# Fitting a nanobody to a charged face of a bacterial transcription factor

How does a protein grip a surface that water already suits so well? The target here, a 14 kDa transcription factor from Bacillota, offers helices and loops where acidic and basic side chains mix with a few nonpolar ones. A binder has to make up for the water it strips from each polar group.

Our binder is a nanobody (VHH). All structures and binding effects described here are computed predictions, not measurements.

Target sequence: MKAGTITVPDTKRERCVILGEYIIDNEATVRSTAKVYGISKSTVHQDVTVRLAKVDPHLAGKVKEVLQKNKDERHIRGGLATKLKYQNGSK

Starting nanobody: QLQLVESGGGLVQAGGSMRLSCAASRNFKPVEWGWHRQAPGKQRELVAKIVLDTIDYADSVKGRFTISRDNTKNTVYLQMNSLKVEDTAVYYCAAEDIRTDQDYWGQGTQVTVSS

This is the structural model for those sequences.
Amino acid sequence: MKAGTITVPDTKRERCVILGEYIIDNEATVRSTAKVYGISKSTVHQDVTVRLAKVDPHLAGKVKEVLQKNKDERHIRGGLATKLKYQNGSK
Amino acid sequence: QLQLVESGGGLVQAGGSMRLSCAASRNFKPVEWGWHRQAPGKQRELVAKIVLDTIDYADSVKGRFTISRDNTKNTVYLQMNSLKVEDTAVYYCAAEDIRTDQDYWGQGTQVTVSS
């Protein structure tokens, strides 16, 4: 079942550029991008780190910056979400 | 700190309708909105979710419940029609942020359907 509404192109070359641009435009994580496009996190990660670096190194650099920024911000915000999940009866 | 606040719950007779709302306390970029419910002594279950433009419903509520959102208000809704006693539960709003993968949950609102 597709998780999102956006279809991916058939070619890996076009796909990695589209995913990279999406991440930059939305400041998206690999996980959220995978959810939107209905493909695996590993496919998104491989596309925007390995394939994109070969296709468009400048774009790949921008994606790397976004992903690092998101990782840094996740550490700051993650504690509250865990607390609320625990309080709402999640085991 | 982003908080989700549910409203609209209460007591309703079987066959009736009720609309739940859930508003975020500030702007954020949700990749997913969801409604979950938990009846006493049962596990919490997904009721409905929106991921971008794709909507999914639990089989038990298809045709009776409708999830929708208002992007300008950072709000998600659950319209519940043809309510049954088995719909009685605490209903929780949930959202996932596109940028951090952080999950947010509301404190819940009670829906009680009487026969």
């Amino acid at each position: 079942m597709k998780a999102g509404t956006i279809t991916v192109p058939d070619t890996k070359r076009e796909r990695c550029v589209i995913l990279g641009e999406y991440i930059i435009d939305n400041e998206a994580t690999v996980r959220s991008t995978a959810k939107v496009y209905g493909i695996s996190k590993s496919t998104v990660h491989q596309d925007v780190t390995v394939r994109l670096a070969k296709v468009d190194p400048h774009l790949a650099g921008k994606v790397k910056e976004v992903l690092q920024k998101n990782k840094d911000e996740r550490h700051i915000r993650g504690g509250l979400a865990t607390k609320l999940k625990y309080q709402n009866g999640s085991k | 700190q982003l908080q989700l606040v549910e409203s609209g719950g209460g007591l309703v007779q079987a066959g009736g309708s009720m609309r739940l709302s859930c508003a975020a306390s500030r702007n954020f970029k949700p990749v997913e909105w969801g409604w979950h419910r938990q009846a006493p002594g049962k596990q919490r279950e997904l009721v409905a979710k929106i991921v971008l433009d794709t909507i999914d419903y639990a089989d038990s509520v298809k045709g009776r419940f409708t999830i929708s959102r208002d992007n300008t208000k950072n709000t998600v809704y659950l319209q519940m029609n043809s309510l049954k006693v088995e719909d009685t539960a605490v209903y929780y709003c949930a959202a996932e942020d596109i940028r951090t993968d952080q999950d947010y949950w509301g404190q819940g609102t009670q829906v009680t359907v009487s026969s």

Numbering runs sequentially along each chain, without an antibody scheme. Each mutant is compared with the reference, the best design so far, which is initially the starting nanobody. Mutations are always in the nanobody, whose binding loops are CDR1, CDR2 and CDR3.

## 1. What does changing aspartate 101 to glutamate do?

Result: The mutation is predicted to be harmful. In the reference, Asp101 in CDR3 hydrogen-bonds to the target's Thr29 and rests against both Thr29 and Arg31. The mutant cannot be placed confidently on the target. Glutamate keeps the charge but adds a methylene group, which may push the carboxylate past its partner.

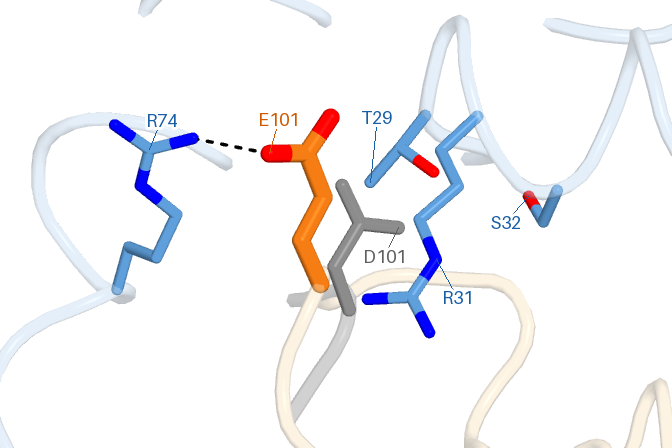
Aspartate 101 (gray) to glutamate (orange), with the target's Thr29, Arg31, Ser32 and Arg74 in blue. The close-ups each come from a single predicted structure, whose polar contacts are dashed; the description keeps to bonds found in a majority of the models.

## 2. How does aspartate 101 to tyrosine fare?

Result: This is also predicted to be harmful. No reliable binding arrangement emerges. Tyrosine can hydrogen-bond, but its hydroxyl sits beyond a bulky ring, probably too far out to replace aspartate beside the target's Thr29.

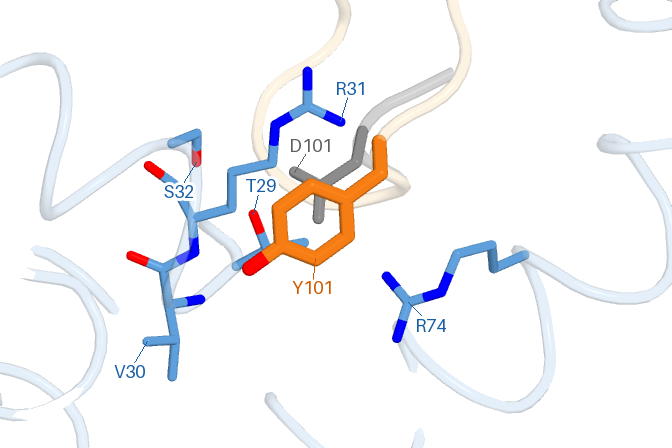
Aspartate 101 to tyrosine, overlaid on the reference pose near target residues Thr29, Arg31 and Ser32.

## 3. What about aspartate 101 to leucine?

Result: Leucine is predicted to be harmful, and the mutant's placement is uncertain. It branches much as aspartate does, but can neither hydrogen-bond to the target's Thr29 nor complement the charge of Arg31. Shape alone seems insufficient.

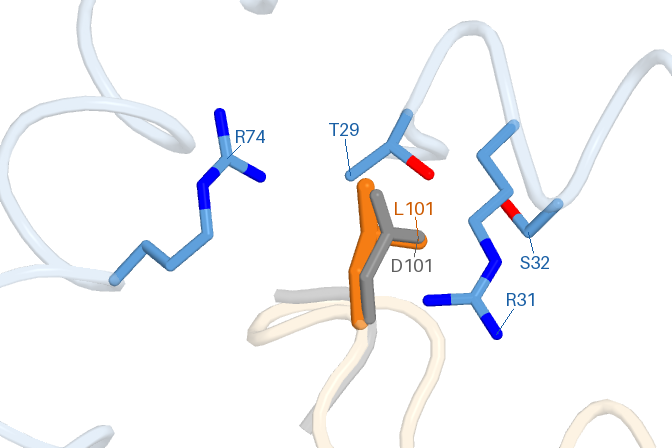
Aspartate 101 to leucine, overlaid on the reference pose near target residues Thr29, Arg31, Ser32 and Arg74.

## 4. What happens on changing arginine 99 to leucine?

Result: The predicted effect is harmful. Arg99 in CDR3 lies against the target's Glu27 and forms a salt bridge with it, while also sitting near the target's positive Arg77. Leucine yields no trustworthy complex, suggesting that the salt bridge is worth more than relief from that repulsion.

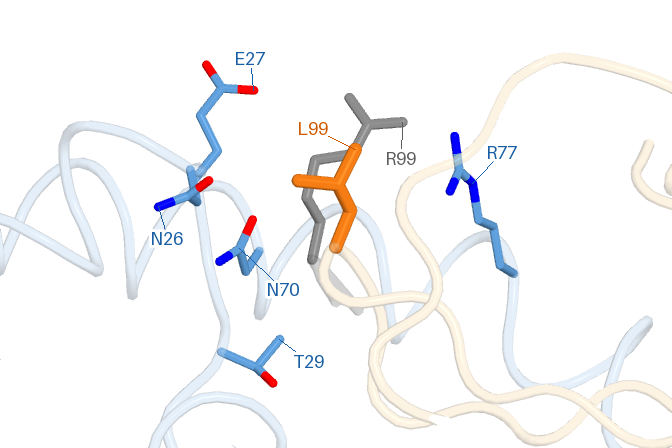
Arginine 99 to leucine, with target residues including Glu27 and Arg77.

## 5. What does threonine 54 to arginine do?

Result: The mutation is predicted to be helpful, and this mutant becomes the reference. Thr54 in CDR2 hydrogen-bonds to the backbone of the target's Gly4, whereas Arg54 finds no consistent partner. The nanobody shifts, and its Arg26 no longer sits close to the target's Arg77. Reduced repulsion might contribute, but contacts at position 54 do not explain the gain.

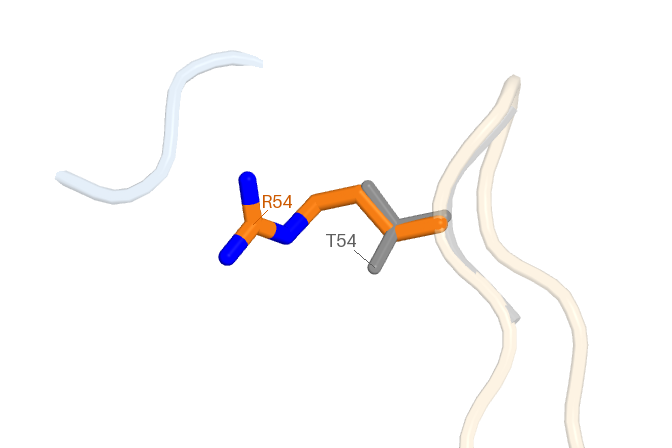
Threonine 54 to arginine, with the old binder overlaid on the new pose and no target residue near enough to draw.

## 6. How does isoleucine 98 to valine compare?

Result: It is predicted to be harmless, with no clear gain, so isoleucine stays. Ile98 in CDR3 nestles against the target's Tyr22, Asn26, Ala28 and Ser32. Valine, one carbon smaller, retains only the Ala28 packing, but its backbone still hydrogen-bonds to the target's Thr29 backbone and to Ser32. Those bonds may matter more than the extra packing.

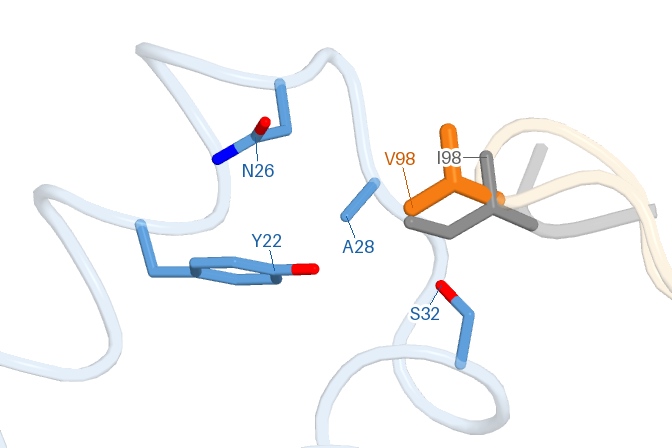
Isoleucine 98 to valine, with target residues Tyr22, Asn26, Ala28 and Ser32.

## 7. What follows from valine 51 to aspartate?

Result: This mutation is predicted to be very harmful. Val51 in CDR2 presses against the target's Lys35, and the mutant has no dependable binding geometry. An acid beside lysine sounds attractive, but much of lysine is a hydrocarbon stem. Aspartate probably sacrifices nonpolar packing while adding a charge that is costly to dehydrate.

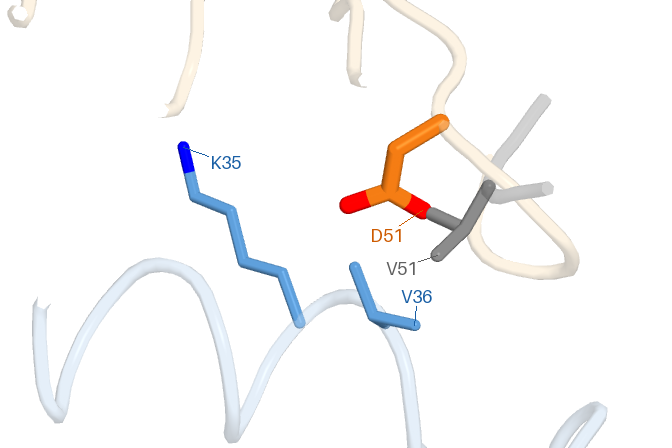
Valine 51 to aspartate, beside target residues Lys35 and Val36.

## 8. What is the effect of glutamate 32 to tryptophan?

Result: Tryptophan is predicted to be strongly harmful. Glu32 in CDR1 forms a salt bridge with the target's Lys35, and the mutant cannot be positioned reliably. The lost charge, the large ring or both could be responsible.

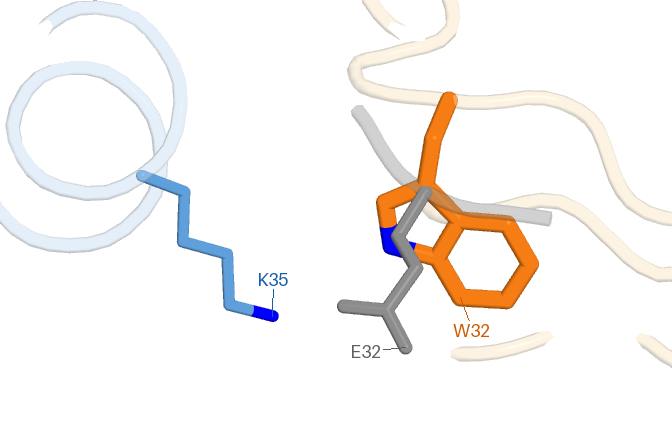
Glutamate 32 to tryptophan, beside the target's Lys35.

## 9. How does arginine 99 to leucine behave with Arg54 present?

Result: Against this reference it is predicted to be very harmful. Arg99 now forms salt bridges with the target's Glu73 as well as Glu27, while leucine again gives no credible complex. Having another acidic partner to lose may explain the larger penalty.

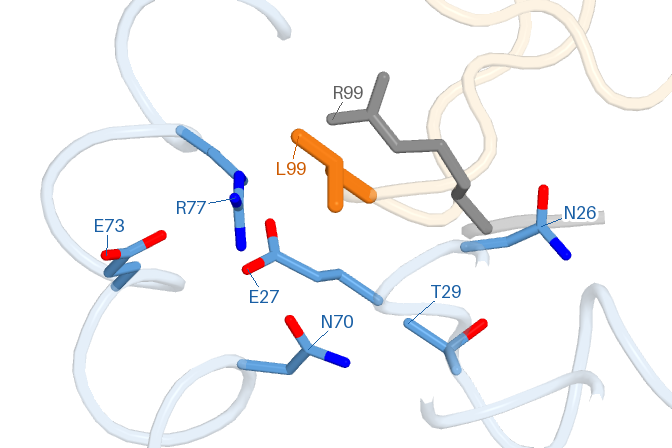
Arginine 99 to leucine, with target residues including Glu27, Glu73 and Arg77.

## 10. What does threonine 100 to asparagine change?

Result: The swap is predicted to be harmless, leaving the reference as it is. Thr100 in CDR3 leans on the target's Arg74. In the mutant the nanobody shifts, and Asn100 only grazes the target's Thr29 and Arg77. The Arg74 contact appears dispensable.

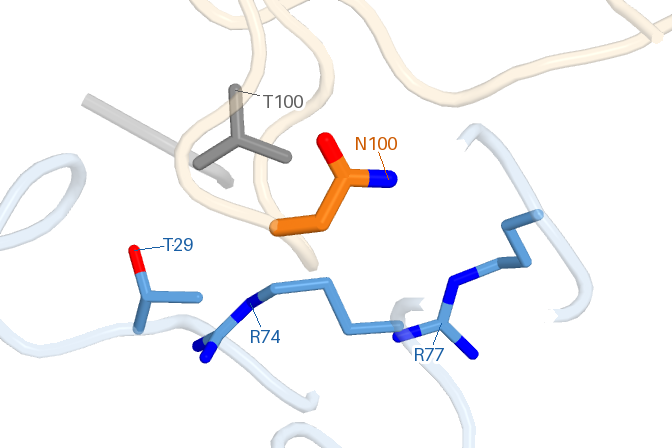
Threonine 100 to asparagine, with target residues Thr29, Arg74 and Arg77.

## 11. How does lysine 29 to arginine fare?

Result: Arginine is predicted to be harmless but no better, and is not kept. Lys29 in CDR1 just brushes the target's Asn26, whereas Arg29 hydrogen-bonds to that residue's backbone. As the nanobody moves, its Glu96 gains packing against target Arg31 and its Ile98 loses packing against target Tyr22. These changes may cancel out.

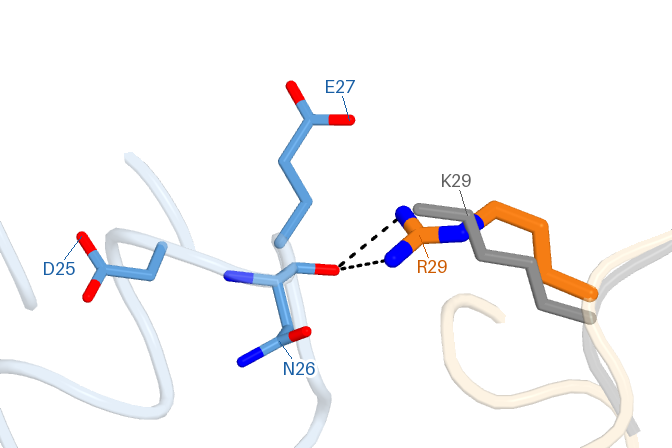
Lysine 29 to arginine, with target residues Asp25, Asn26 and Glu27.

## 12. What comes of aspartate 101 to threonine?

Result: The mutation is predicted to be severely harmful. The reference's Asp101 meets the target's Thr29 and Arg31, but the mutant has no well-defined placement. Threonine is small and polar, yet uncharged. Together with glutamate, tyrosine and leucine, it suggests that this spot needs both aspartate's charge and its short reach.

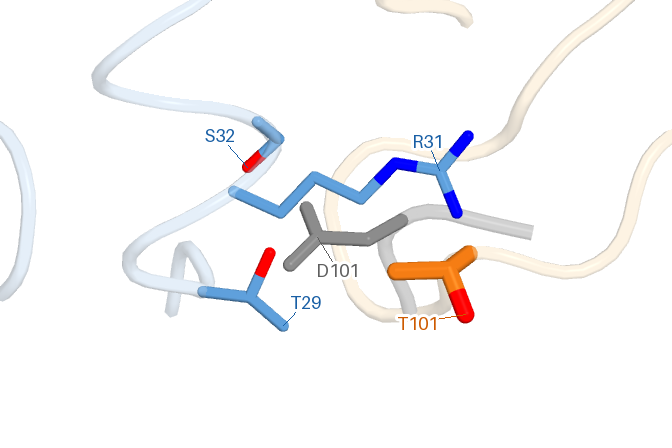
Aspartate 101 to threonine, with target residues Thr29, Arg31 and Ser32.

## 13. What about threonine 100 to aspartate?

Result: This one is predicted to be harmless, about level with the reference, so threonine remains. Packing against the target's Arg74 gives way to a salt bridge with Arg77, and the shifted nanobody settles its Glu96 against target Arg31. The new ion pair may only repay the lost packing and the cost of shedding water.

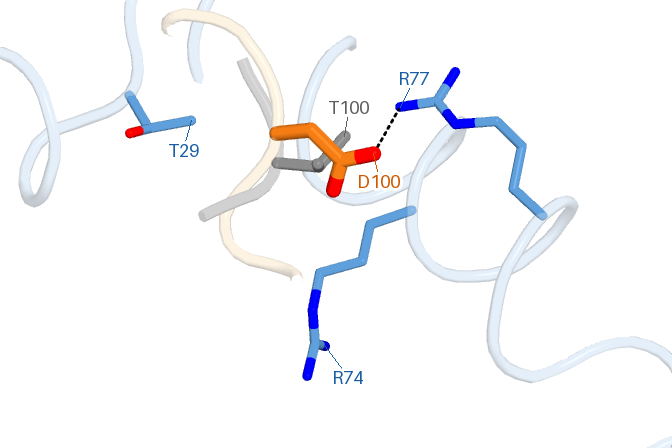
Threonine 100 to aspartate, with target residues Thr29, Arg74 and Arg77.

## 14. What does lysine 29 to histidine do?

Result: Histidine is predicted to be harmful. Lysine's light touch on the target's Asn26 disappears, His29 makes no lasting contact, and the nanobody shifts. Since arginine is tolerated, length or positive charge may matter, though so faint a contact explains little.

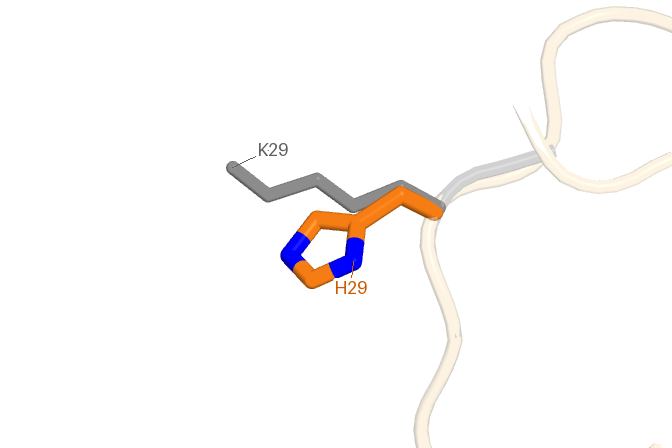
Lysine 29 to histidine, with the old binder overlaid on the new pose and no target residue close enough to show.

## 15. How does glutamate 96 to isoleucine compare?

Result: It is predicted to be helpful, and joins Arg54 in a new reference. Glu96 in CDR3 forms salt bridges with the target's Arg31 and Lys35, while Ile96 merely skims Lys35. Meanwhile, the nanobody's Asp101 gains a hydrogen bond to target Ser32. Perhaps the old bridges do not repay the cost of dehydrating glutamate, or isoleucine lets the loop sit better.

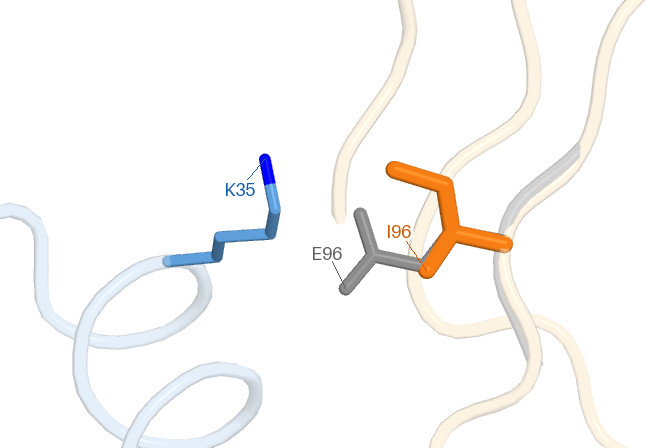
Glutamate 96 to isoleucine near the target's Lys35, with the old binder overlaid on the new pose.

## 16. What happens with leucine 52 to glycine?

Result: Glycine is predicted to be very helpful, and the mutant becomes the reference. Leu52 in CDR2 makes only glancing contact with the target's Val36, and Gly52 has no persistent partner. The contacts do not explain the gain, although glycine's tiny size and backbone freedom might let the loop fit more comfortably.

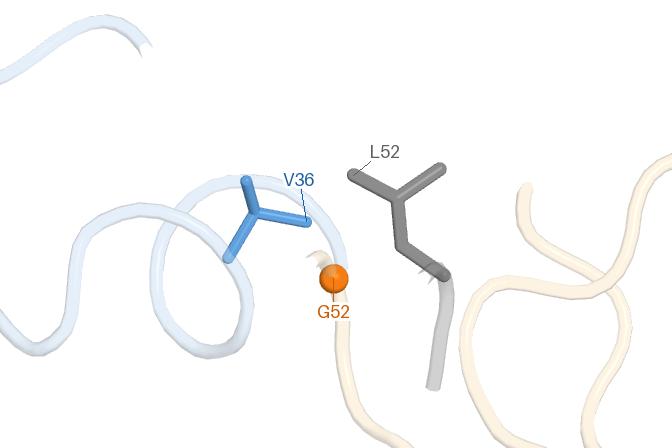
Leucine 52 to glycine, near the target's Val36.

## What does this target want from a binder?

The best design in the series combines threonine 54 to arginine, glutamate 96 to isoleucine and leucine 52 to glycine. It ranks far above the start in the predictions, with a confidently modelled interface.

Final nanobody: QLQLVESGGGLVQAGGSMRLSCAASRNFKPVEWGWHRQAPGKQRELVAKIVGDRIDYADSVKGRFTISRDNTKNTVYLQMNSLKVEDTAVYYCAAIDIRTDQDYWGQGTQVTVSS

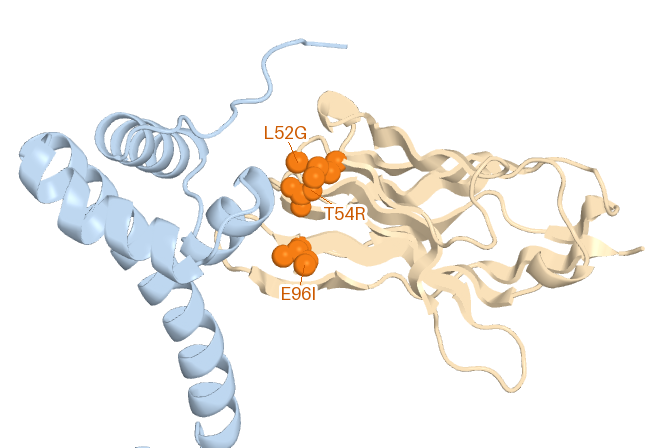
The whole final complex, with the target pale blue, the binder pale orange and side chains that differ from the start as orange spheres.

The predictions favor a CDR3 anchored around the target's Thr29. That means aspartate at nanobody position 101, hydrogen-bonding to target Thr29 and Ser32, and isoleucine or valine at 98, bonding to the same residues through its backbone. Position 99 favors arginine, within reach of the target's Glu27 and Glu73.

The other anchor is the target's Lys35. In the final model, the nanobody's Glu32 pairs with its charge, Val31 and Val51 pack against it, and Arg54 hydrogen-bonds to its backbone. Around these anchors, the predictions prefer glycine at nanobody position 52 and isoleucine at 96, despite little direct contact. They accept threonine, asparagine or aspartate at 100, and lysine or arginine at 29.

In the nanobody, they argue against replacing Asp101, and against leucine at 99, tryptophan at 32, aspartate at 51 or histidine at 29. On this charged surface, the predictions favor well-placed charges over simply adding salt bridges.